Shaping a minibinder against a short-chain dehydrogenase

A phenylalanine sits on a loop of this short-chain dehydrogenase, offering its aromatic ring to the helices of a 63-residue minibinder. What follows compares variants of that binder, each made from the current lead. Every structure and outcome comes from a structure prediction model, and no binding was measured.

The target: MSTSPKTAVVTGISSGIGLALAHKLLAEGYHVIGTTRTGTVEGPANENLQIVSLDVTSDASIELAVGRIAALAPGGVDLLVNNAGAAPDVFAVAPDRAAFAQTLDTNVTGTVFLTEPLLPHLNEGGQVIFISSNMGLPRNAAPNGPGYRLSKAAVNMYAAMLAKRLAERHIRVTPMHPGWVQTKLGGDQAPLTPEQAADGLYQGIVTNTESGQFWDATVGAVAAF

The starting binder: GDEEIDALFAQFRPDLKDDPDWRETFRELYHIALSKYGGILSKEQIIENVLLAVDWKMQEAPN

Backbone model:
């Protein structure tokens, strides 16, 4: 049995699935470094949870956050979960230029340029997770959310590319769709709480042995792009 | 109506179900989505898109 806890970095843990996943990882014995824009999170203190301020759209913020994460994880990082994201245009059909740019700046540029300087701090055999969406898969195209859908397609491609780069270090890279609805046996649909969605993501983290393939946490399996 | 929408919100976000501001936000976004996309997106897609919008709005507010 390992006597040293694994270290996870989870971005965007102020609420929702990110917060629920941070709590799940703490319950599973991880040391968790979570990020929020303010550097704080509501709730009871936990000695195994540390919070770092991060705005992925700011190069200066990224530089400071990477330095803090490195200092808080001197033994390296075993799991990086890129969860922070933006969705200002989910109801738009025609792209609004400002919302489109904001979405790409956060979901694509911010994610890439946060992840890249963290790669040297990842432990061999570790994992990188990108919280993505089946909305970014062309077979699921719909007329709304152009920036969001395009950004998640880009994240899926980056994850597939990064998986190839990190294979020699035995680091797996997975774009995951967490989902808010699960299809039950027999076709019925049931809502997922943030805690249930986080449980699904965690099952993917611990059971998926593939790298570079899309994981659908609502099904618990690898799915086609 | 609004009673059904509130029940959906409570099922999907039990952590927020007693917050009247987030309940009202969910209601408003759901009505907007129905008005714009009711004949285009499935009910499931509408729900998922509204929940995505709620999650984004929470990230805009300070924690």
């Amino acid at each position: 049995m390992s006597t040293s806890p694994k270290t996870a970095v989870v971005t965007g843990i102020s609420s929702g699935i990110g917060l629920a996943l941070a709590h799940k990882l703490l319950a599973e014995g991880y040391h968790v470094i979570g990020t929020t824009r303010t550097g704080t999170v509501e709730g009871p203190a936990n000695e195994n949870l540390q919070i770092v301020s991060l705005d992925v759209t700011s190069d200066a913020s990224i530089e400071l956050a990477v330095g803090r994460i490195a200092a808080l994880a001197p033994g390296g990082v075993d799991l990086l979960v890129n969860n922070a994201g933006a969705a200002p245009d989910v109801f738009a059909v025609a792209p609004d230029r400002a919302a489109f740019a904001q979405t790409l700046d956060t979901n694509v540029t911010g994610t890439v340029f946060l992840t890249e300087p963290l790669l040297p701090h990842l432990n061999e055999g570790g994992q990188v997770i990108f919280i993505s969406s089946n909305m970014g898969l062309p077979r699921n195209a719909a007329p709304n959310g152009p920036g969001y859908r395009l950004s998640k397609a880009a994240v899926n491609m980056y994850a597939a590319m990064l998986a190839k780069r990190l294979a020699e270090r035995h680091i797996r890279v997975t774009p995951m769709h967490p989902g808010w609805v699960q299809t039950k046996l027999g076709g019925d649909q049931a809502p997922l709480t943030p805690e249930q969605a986080a449980d699904g993501l965690y099952q993917g983290i611990v059971t998926n042995t593939e790298s570079g393939q899309f994981w659908d946490a609502t099904v618990g399996a690898v799915a086609a792009f | 109506g609004d009673e059904e929408i509130d029940a959906l919100f409570a099922q999907f976000r039990p952590d927020l179900k007693d917050d009247p501001d987030w309940r009202e936000t969910f209601r408003e976004l759901y009505h907007i989505a129905l008005s714009k996309y009711g004949g285009i997106l499935s009910k499931e897609q509408i729900i998922e898109n509204v929940l995505l919008a709620v999650d984004w709005k929470m990230q805009e507010a300070p924690n």

That ring is Phe91, surrounded by the binder's Leu29, Ile32, Ala33, Tyr37 and Val50. Elsewhere, the target's Trp180 meets the binder's Phe12, Glu48 and Leu51, while the target loop from Gly85 to Pro88 lies against the binder's Trp56. All substitutions are in the binder, and the starting design is the first lead.

Y37R replaces a second-helix tyrosine that rests against the target's Phe91, Val93 and Asn144 and hydrogen-bonds to the Phe91 backbone. The variant is inferior by the score. It cannot be placed reliably on the target, perhaps because a flexible, charged arginine is a poor substitute for a ring on this largely nonpolar patch.

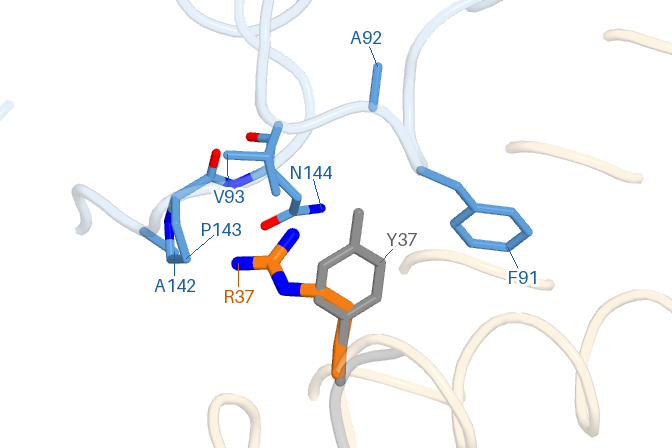
Y37R overlaid on the lead's pose near Phe91, Val93 and Asn144, with the old side chain gray, the new one orange and target residues blue. Here and below, any dashes link polar atoms that lie close in one sampled model; the discussion ignores those that don't recur across predictions.

N49D/N63Y changes a third-helix asparagine that touches the target's Val90 and hydrogen-bonds to Asn144, along with the terminal residue, which grazes the target's Thr38, Thr40 and Glu42. The pair is predicted to weaken binding. No dependable pose emerges, and either substitution could be responsible.

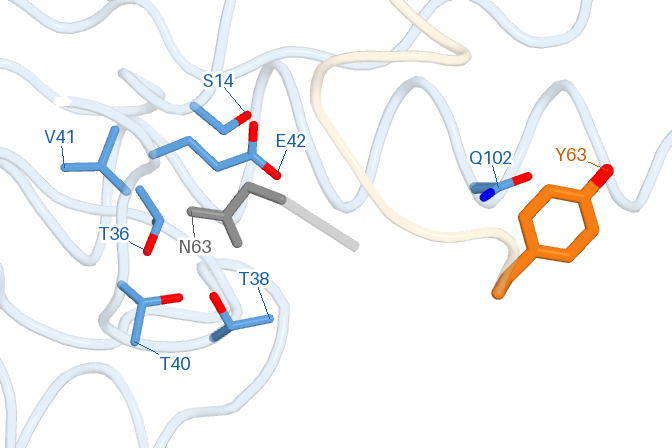
N63Y overlaid on the lead's pose near target Thr38, Thr40 and Glu42.

P14L alters a loop proline lying against the target's Thr193. The score is about level, and the lead stays. Leucine finds no stable contact, though the binder's Ala53 now meets Phe91, so the proline's contact seems dispensable.

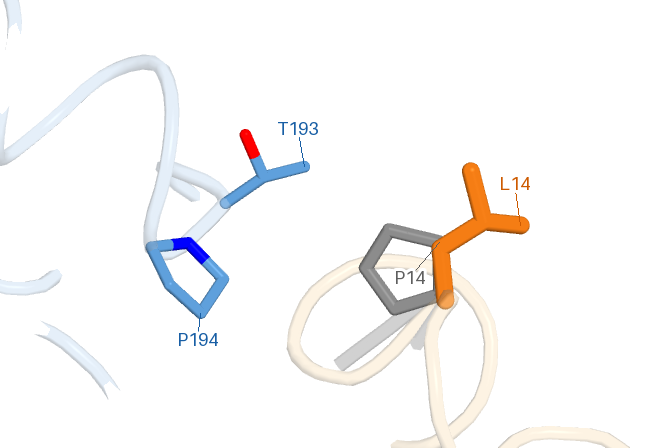
P14L beside target Thr193 and Pro194.

L29A/L41F shortens a second-helix leucine touching Phe91 and enlarges a loop leucine that skims the target's Ala142 and Asn144. This variant is inferior by the score, and its placement is uncertain. Less nonpolar cover for Phe91 is a plausible cause, but so is crowding in the binder's loop.

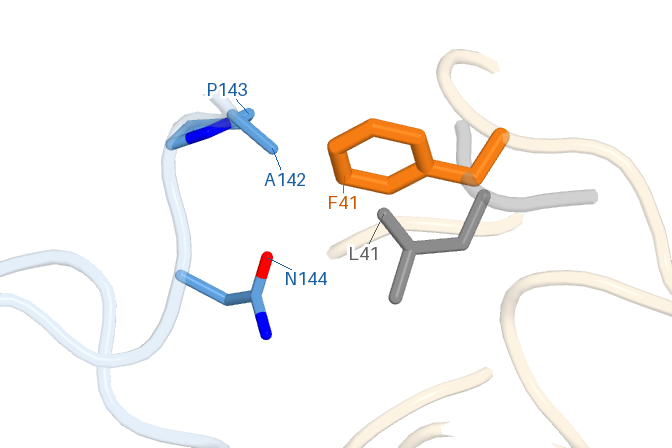
L41F beside target Ala142, Pro143 and Asn144.

N49R puts arginine in place of the asparagine that contacts Val90 and Asn144. Binding is predicted to weaken. With no trustworthy pose, the reason is an inference: a long, charged side chain may not fit where a small, neutral amide did.

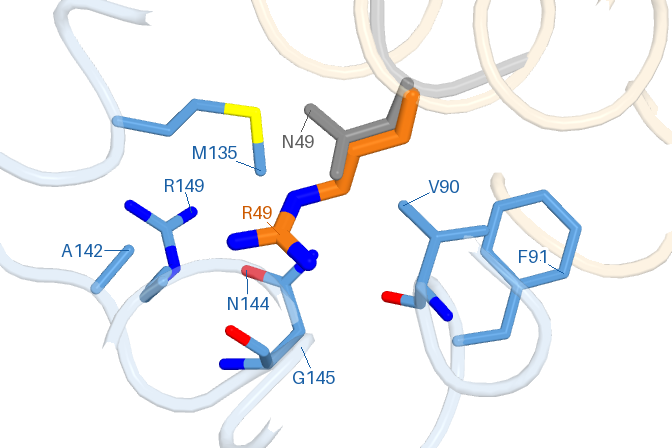
N49R overlaid on the lead's pose among target Val90, Met135 and Asn144.

E48R reverses the charge of a third-helix glutamate lying against Trp180. The result is inferior by the score. Arginine often stacks well on tryptophan, but here the complex is poorly defined, and the contacts offer no explanation.

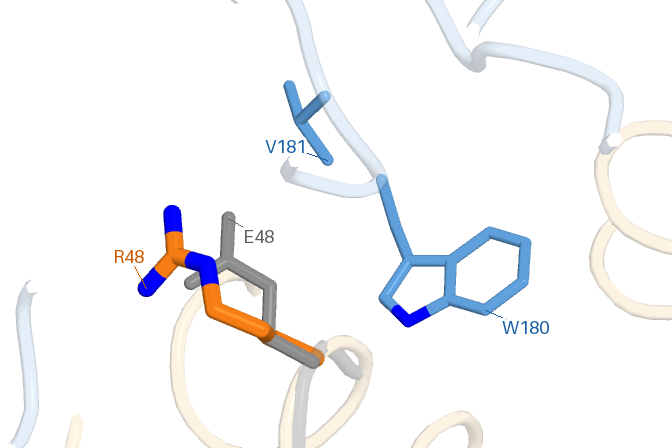
E48R overlaid on the lead's pose beside target Trp180 and Val181.

D55L replaces a third-helix aspartate at the fringe of the target's Ser15 and Gly16. It is predicted to weaken binding and leaves the pose in doubt. A greasy side chain may be ill suited to this small, polar loop.

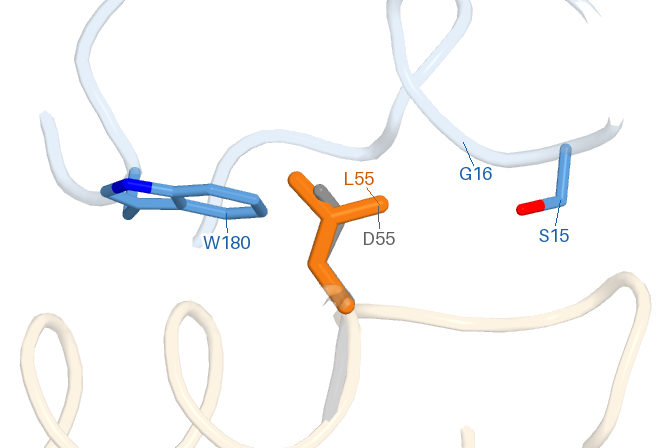
D55L near target Ser15, Gly16 and Trp180.

R13H/K36S changes a loop arginine resting on the target's Pro194 and a second-helix lysine that brushes Phe91. By the score, the variant is inferior. It has no reliable placement, and the effects of shortening these long side chains cannot be separated.

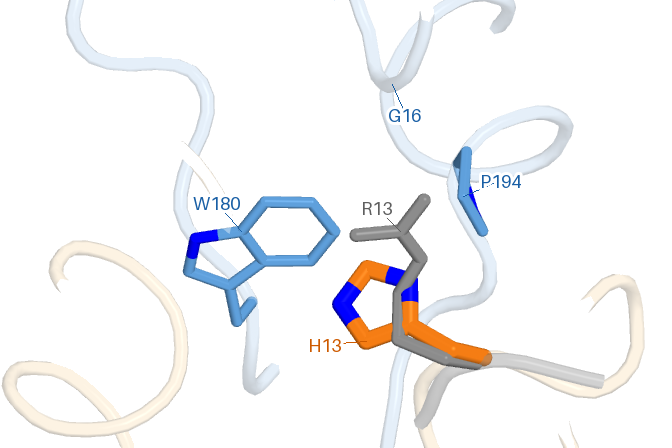
R13H overlaid on the lead's pose near target Gly16, Trp180 and Pro194.

P62E replaces a proline at the end of the third helix that has no lasting contact with the target. The variant is superior by the score and becomes the current lead. Glu62 hydrogen-bonds to the target's Ser14, and neighboring Asn63 now touches and hydrogen-bonds to the target's Arg37. Trading a rigid proline for a longer, polar residue probably lets the binder's tail settle against these loops.

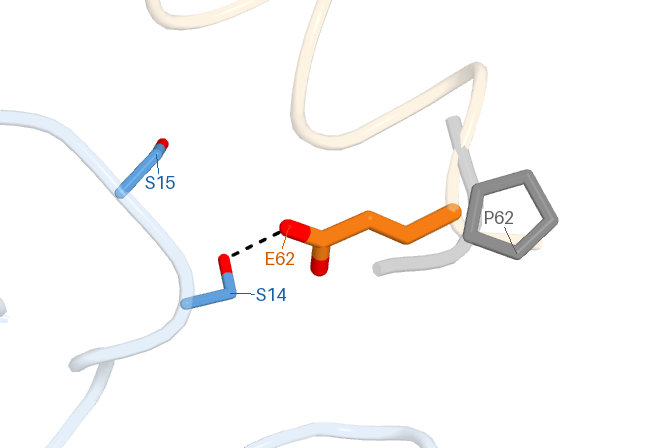
P62E beside target Ser14 and Ser15.

L41K, made on this new lead, puts a charge at the loop position just within reach of Ala142 and Asn144. It is predicted to weaken binding greatly, and no convincing pose remains. Such marginal contacts do not explain the loss; the leucine may instead support the binder's own fold.

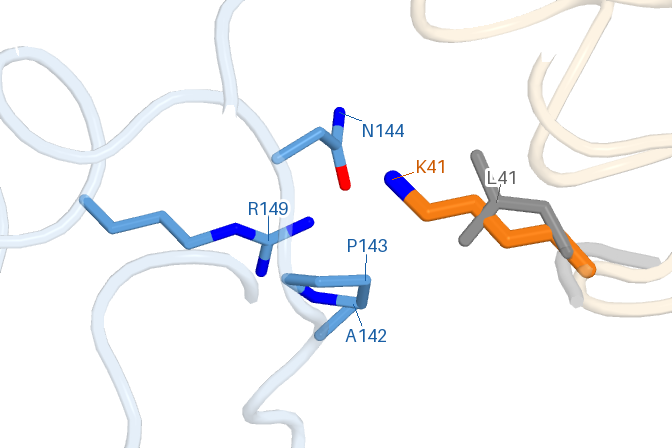
L41K overlaid on the lead's pose near target Ala142, Asn144 and Arg149.

A33K/W56F changes a second-helix alanine against Phe91 and the third-helix tryptophan, which in this lead covers the target's Ala86, Ala87, Pro88 and Gln102. The variant is far inferior by the score, with its position on the target unresolved. Lysine could crowd Phe91, the smaller ring could cover the loop less well, or both.

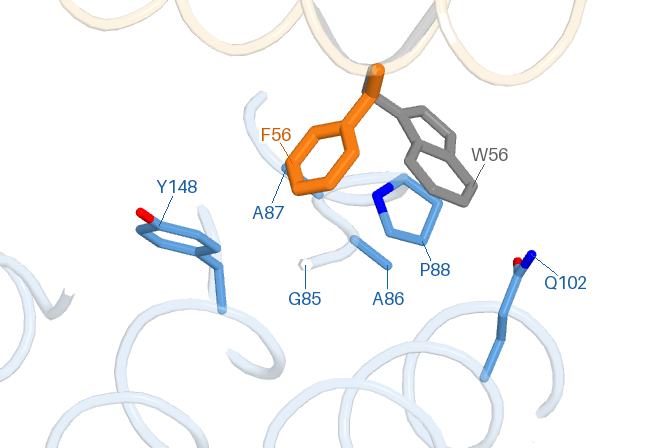
W56F overlaid on the lead's pose against target Ala86, Ala87, Pro88 and Gln102.

E48W exchanges the glutamate now touching the target's Trp180 and Val181 for a large aromatic residue. Predicted binding weakens, and the pose is unreliable. Since arginine also fared poorly, this position may have little room for extra bulk, or may favor a negative charge.

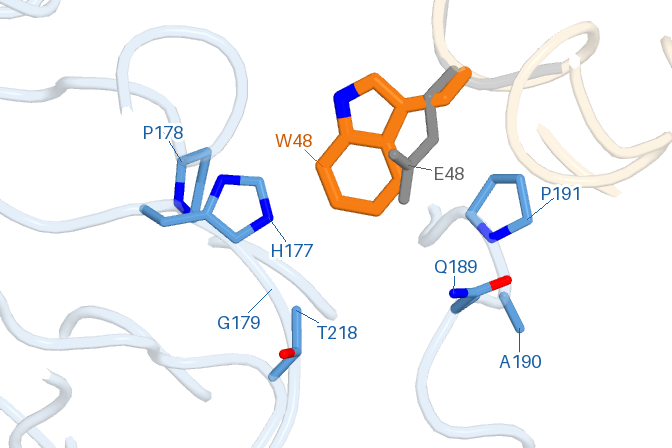
E48W with target His177, Gln189 and Pro191.

P14L/N49F replaces the loop proline, now only grazing Thr193 and Pro194, and the asparagine that meets Val90 and hydrogen-bonds to Asn144. The combination is inferior by the score and yields no clear pose. P14L alone was neutral in the starting design, so suspicion falls on Phe49, whose ring cannot supply that hydrogen bond.

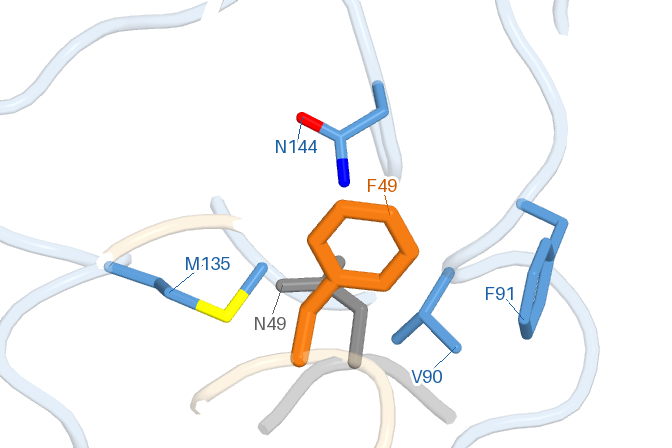
N49F among target Val90, Phe91, Met135 and Asn144.

W56A removes the ring that spans Ala86, Ala87, Pro88 and Gln102. The substitution is predicted to weaken binding. Alanine scarcely reaches Ala87 and Pro88, while Glu62 loses its bond to Ser14 and Asn63 its packing against Arg37. New contacts appear, including hydrogen bonds from the binder's Glu44 and Glu48 to the target's His177 and Ser133, respectively, but they apparently cannot make up for a broad ring laid over the loop.

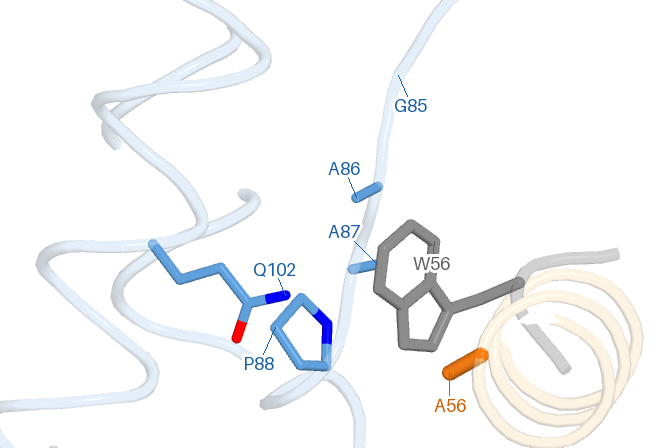
W56A beside target Ala86, Ala87, Pro88 and Gln102.

F12A removes a first-helix ring that contacts the target's Trp180 and Pro191. The variant is far superior by the score and becomes the current lead. Ala12 still touches Pro191, Leu52 now reaches Trp180, Ala53 meets Phe91, and Glu62 adds a hydrogen bond to Ser15. Hydrogen bonds from the binder's Gln59 to the Gly85 backbone and from Asn63 to Arg37 are lost. The bulky ring may have kept the third helix from seating closely, a reminder that a residue can touch the target and still be in the way.

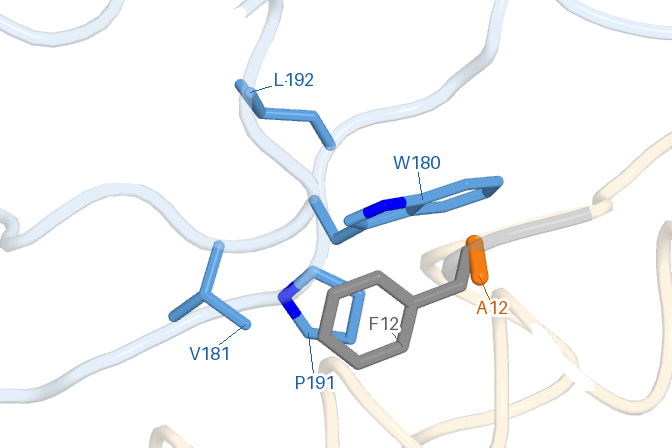
F12A near target Trp180, Val181 and Pro191.

E62H replaces the glutamate that hydrogen-bonds to Ser14 and Ser15. Predicted binding is essentially unchanged, and the lead keeps Glu62. Histidine rests against the same serines without those bonds, which suggests that reaching the loop, or simply being rid of proline, matters more than the negative charge.

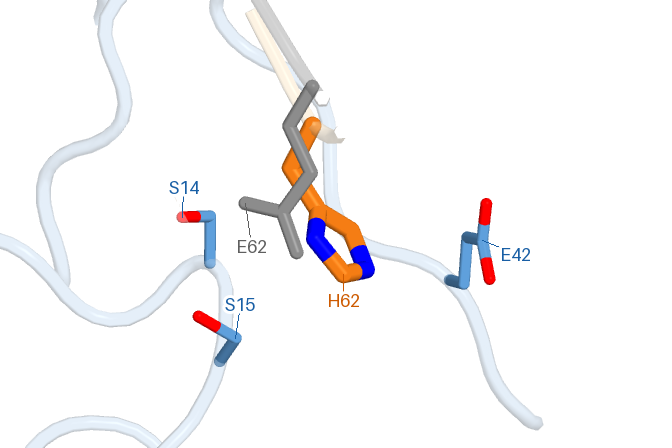
E62H near target Ser14, Ser15 and Glu42.

Y37F/L52I alters the tyrosine that contacts Phe91, Val93 and Asn144 and bonds to the Phe91 backbone, plus a third-helix leucine touching the target's Ala87, Val90, Met135, Tyr148 and Trp180. The pair is predicted to strengthen binding, and both are kept. Phe37 retains the ring's contacts without the hydrogen bond, and Ile52 keeps Val90, Tyr148 and Trp180. Nearby, Val50 gains contact with Phe91, Asn49 shifts from Val90 to Met135, and Glu48 leaves Val181. The nonpolar surfaces may fit more snugly, though neither substitution can be credited alone.

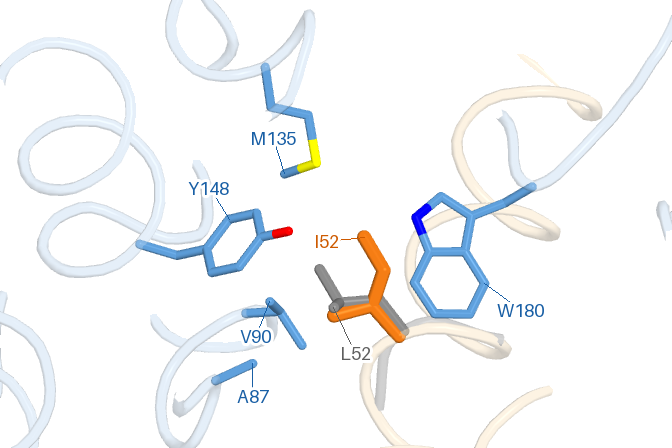
L52I among target Ala87, Val90, Met135, Tyr148 and Trp180.

The best design overall carries F12A/Y37F/L52I/P62E. It is far superior to the start by the score, and its interface is predicted with confidence.

Its sequence: GDEEIDALFAQARPDLKDDPDWRETFRELYHIALSKFGGILSKEQIIENVLIAVDWKMQEAEN

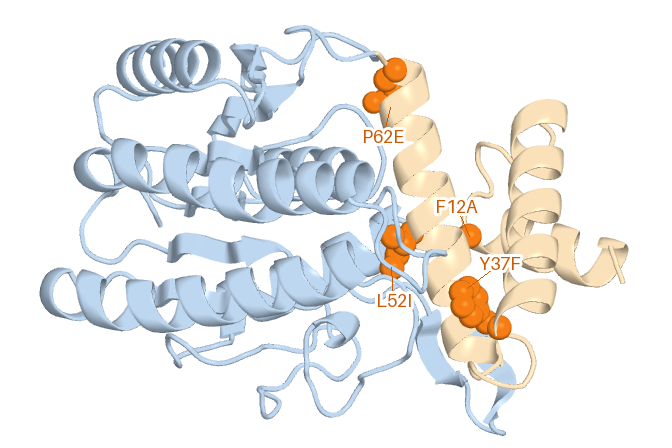
The final complex, with the target pale blue, the binder pale orange and side chains that differ from the start as orange spheres.

The predictions favor a binder that encloses the target's Phe91 in nonpolar side chains, here from positions 29, 32, 33, 37, 50 and 53. Position 37 suits an aromatic ring and can do without the hydroxyl, at least alongside Ile52. On the third helix, they favor glutamate at 48 beside Trp180, asparagine at 49 to bond with Asn144, a branched nonpolar residue at 52 and tryptophan at 56 across the loop around Ala87. Position 12 does better small, and position 62 with a polar side chain that reaches Ser14 and Ser15.

The changes to avoid, by the same predictions, are positive charge at 37, 41, 48 or 49, large rings at 48 and probably 49, leucine in place of Asp55, and cutting Trp56 down to alanine.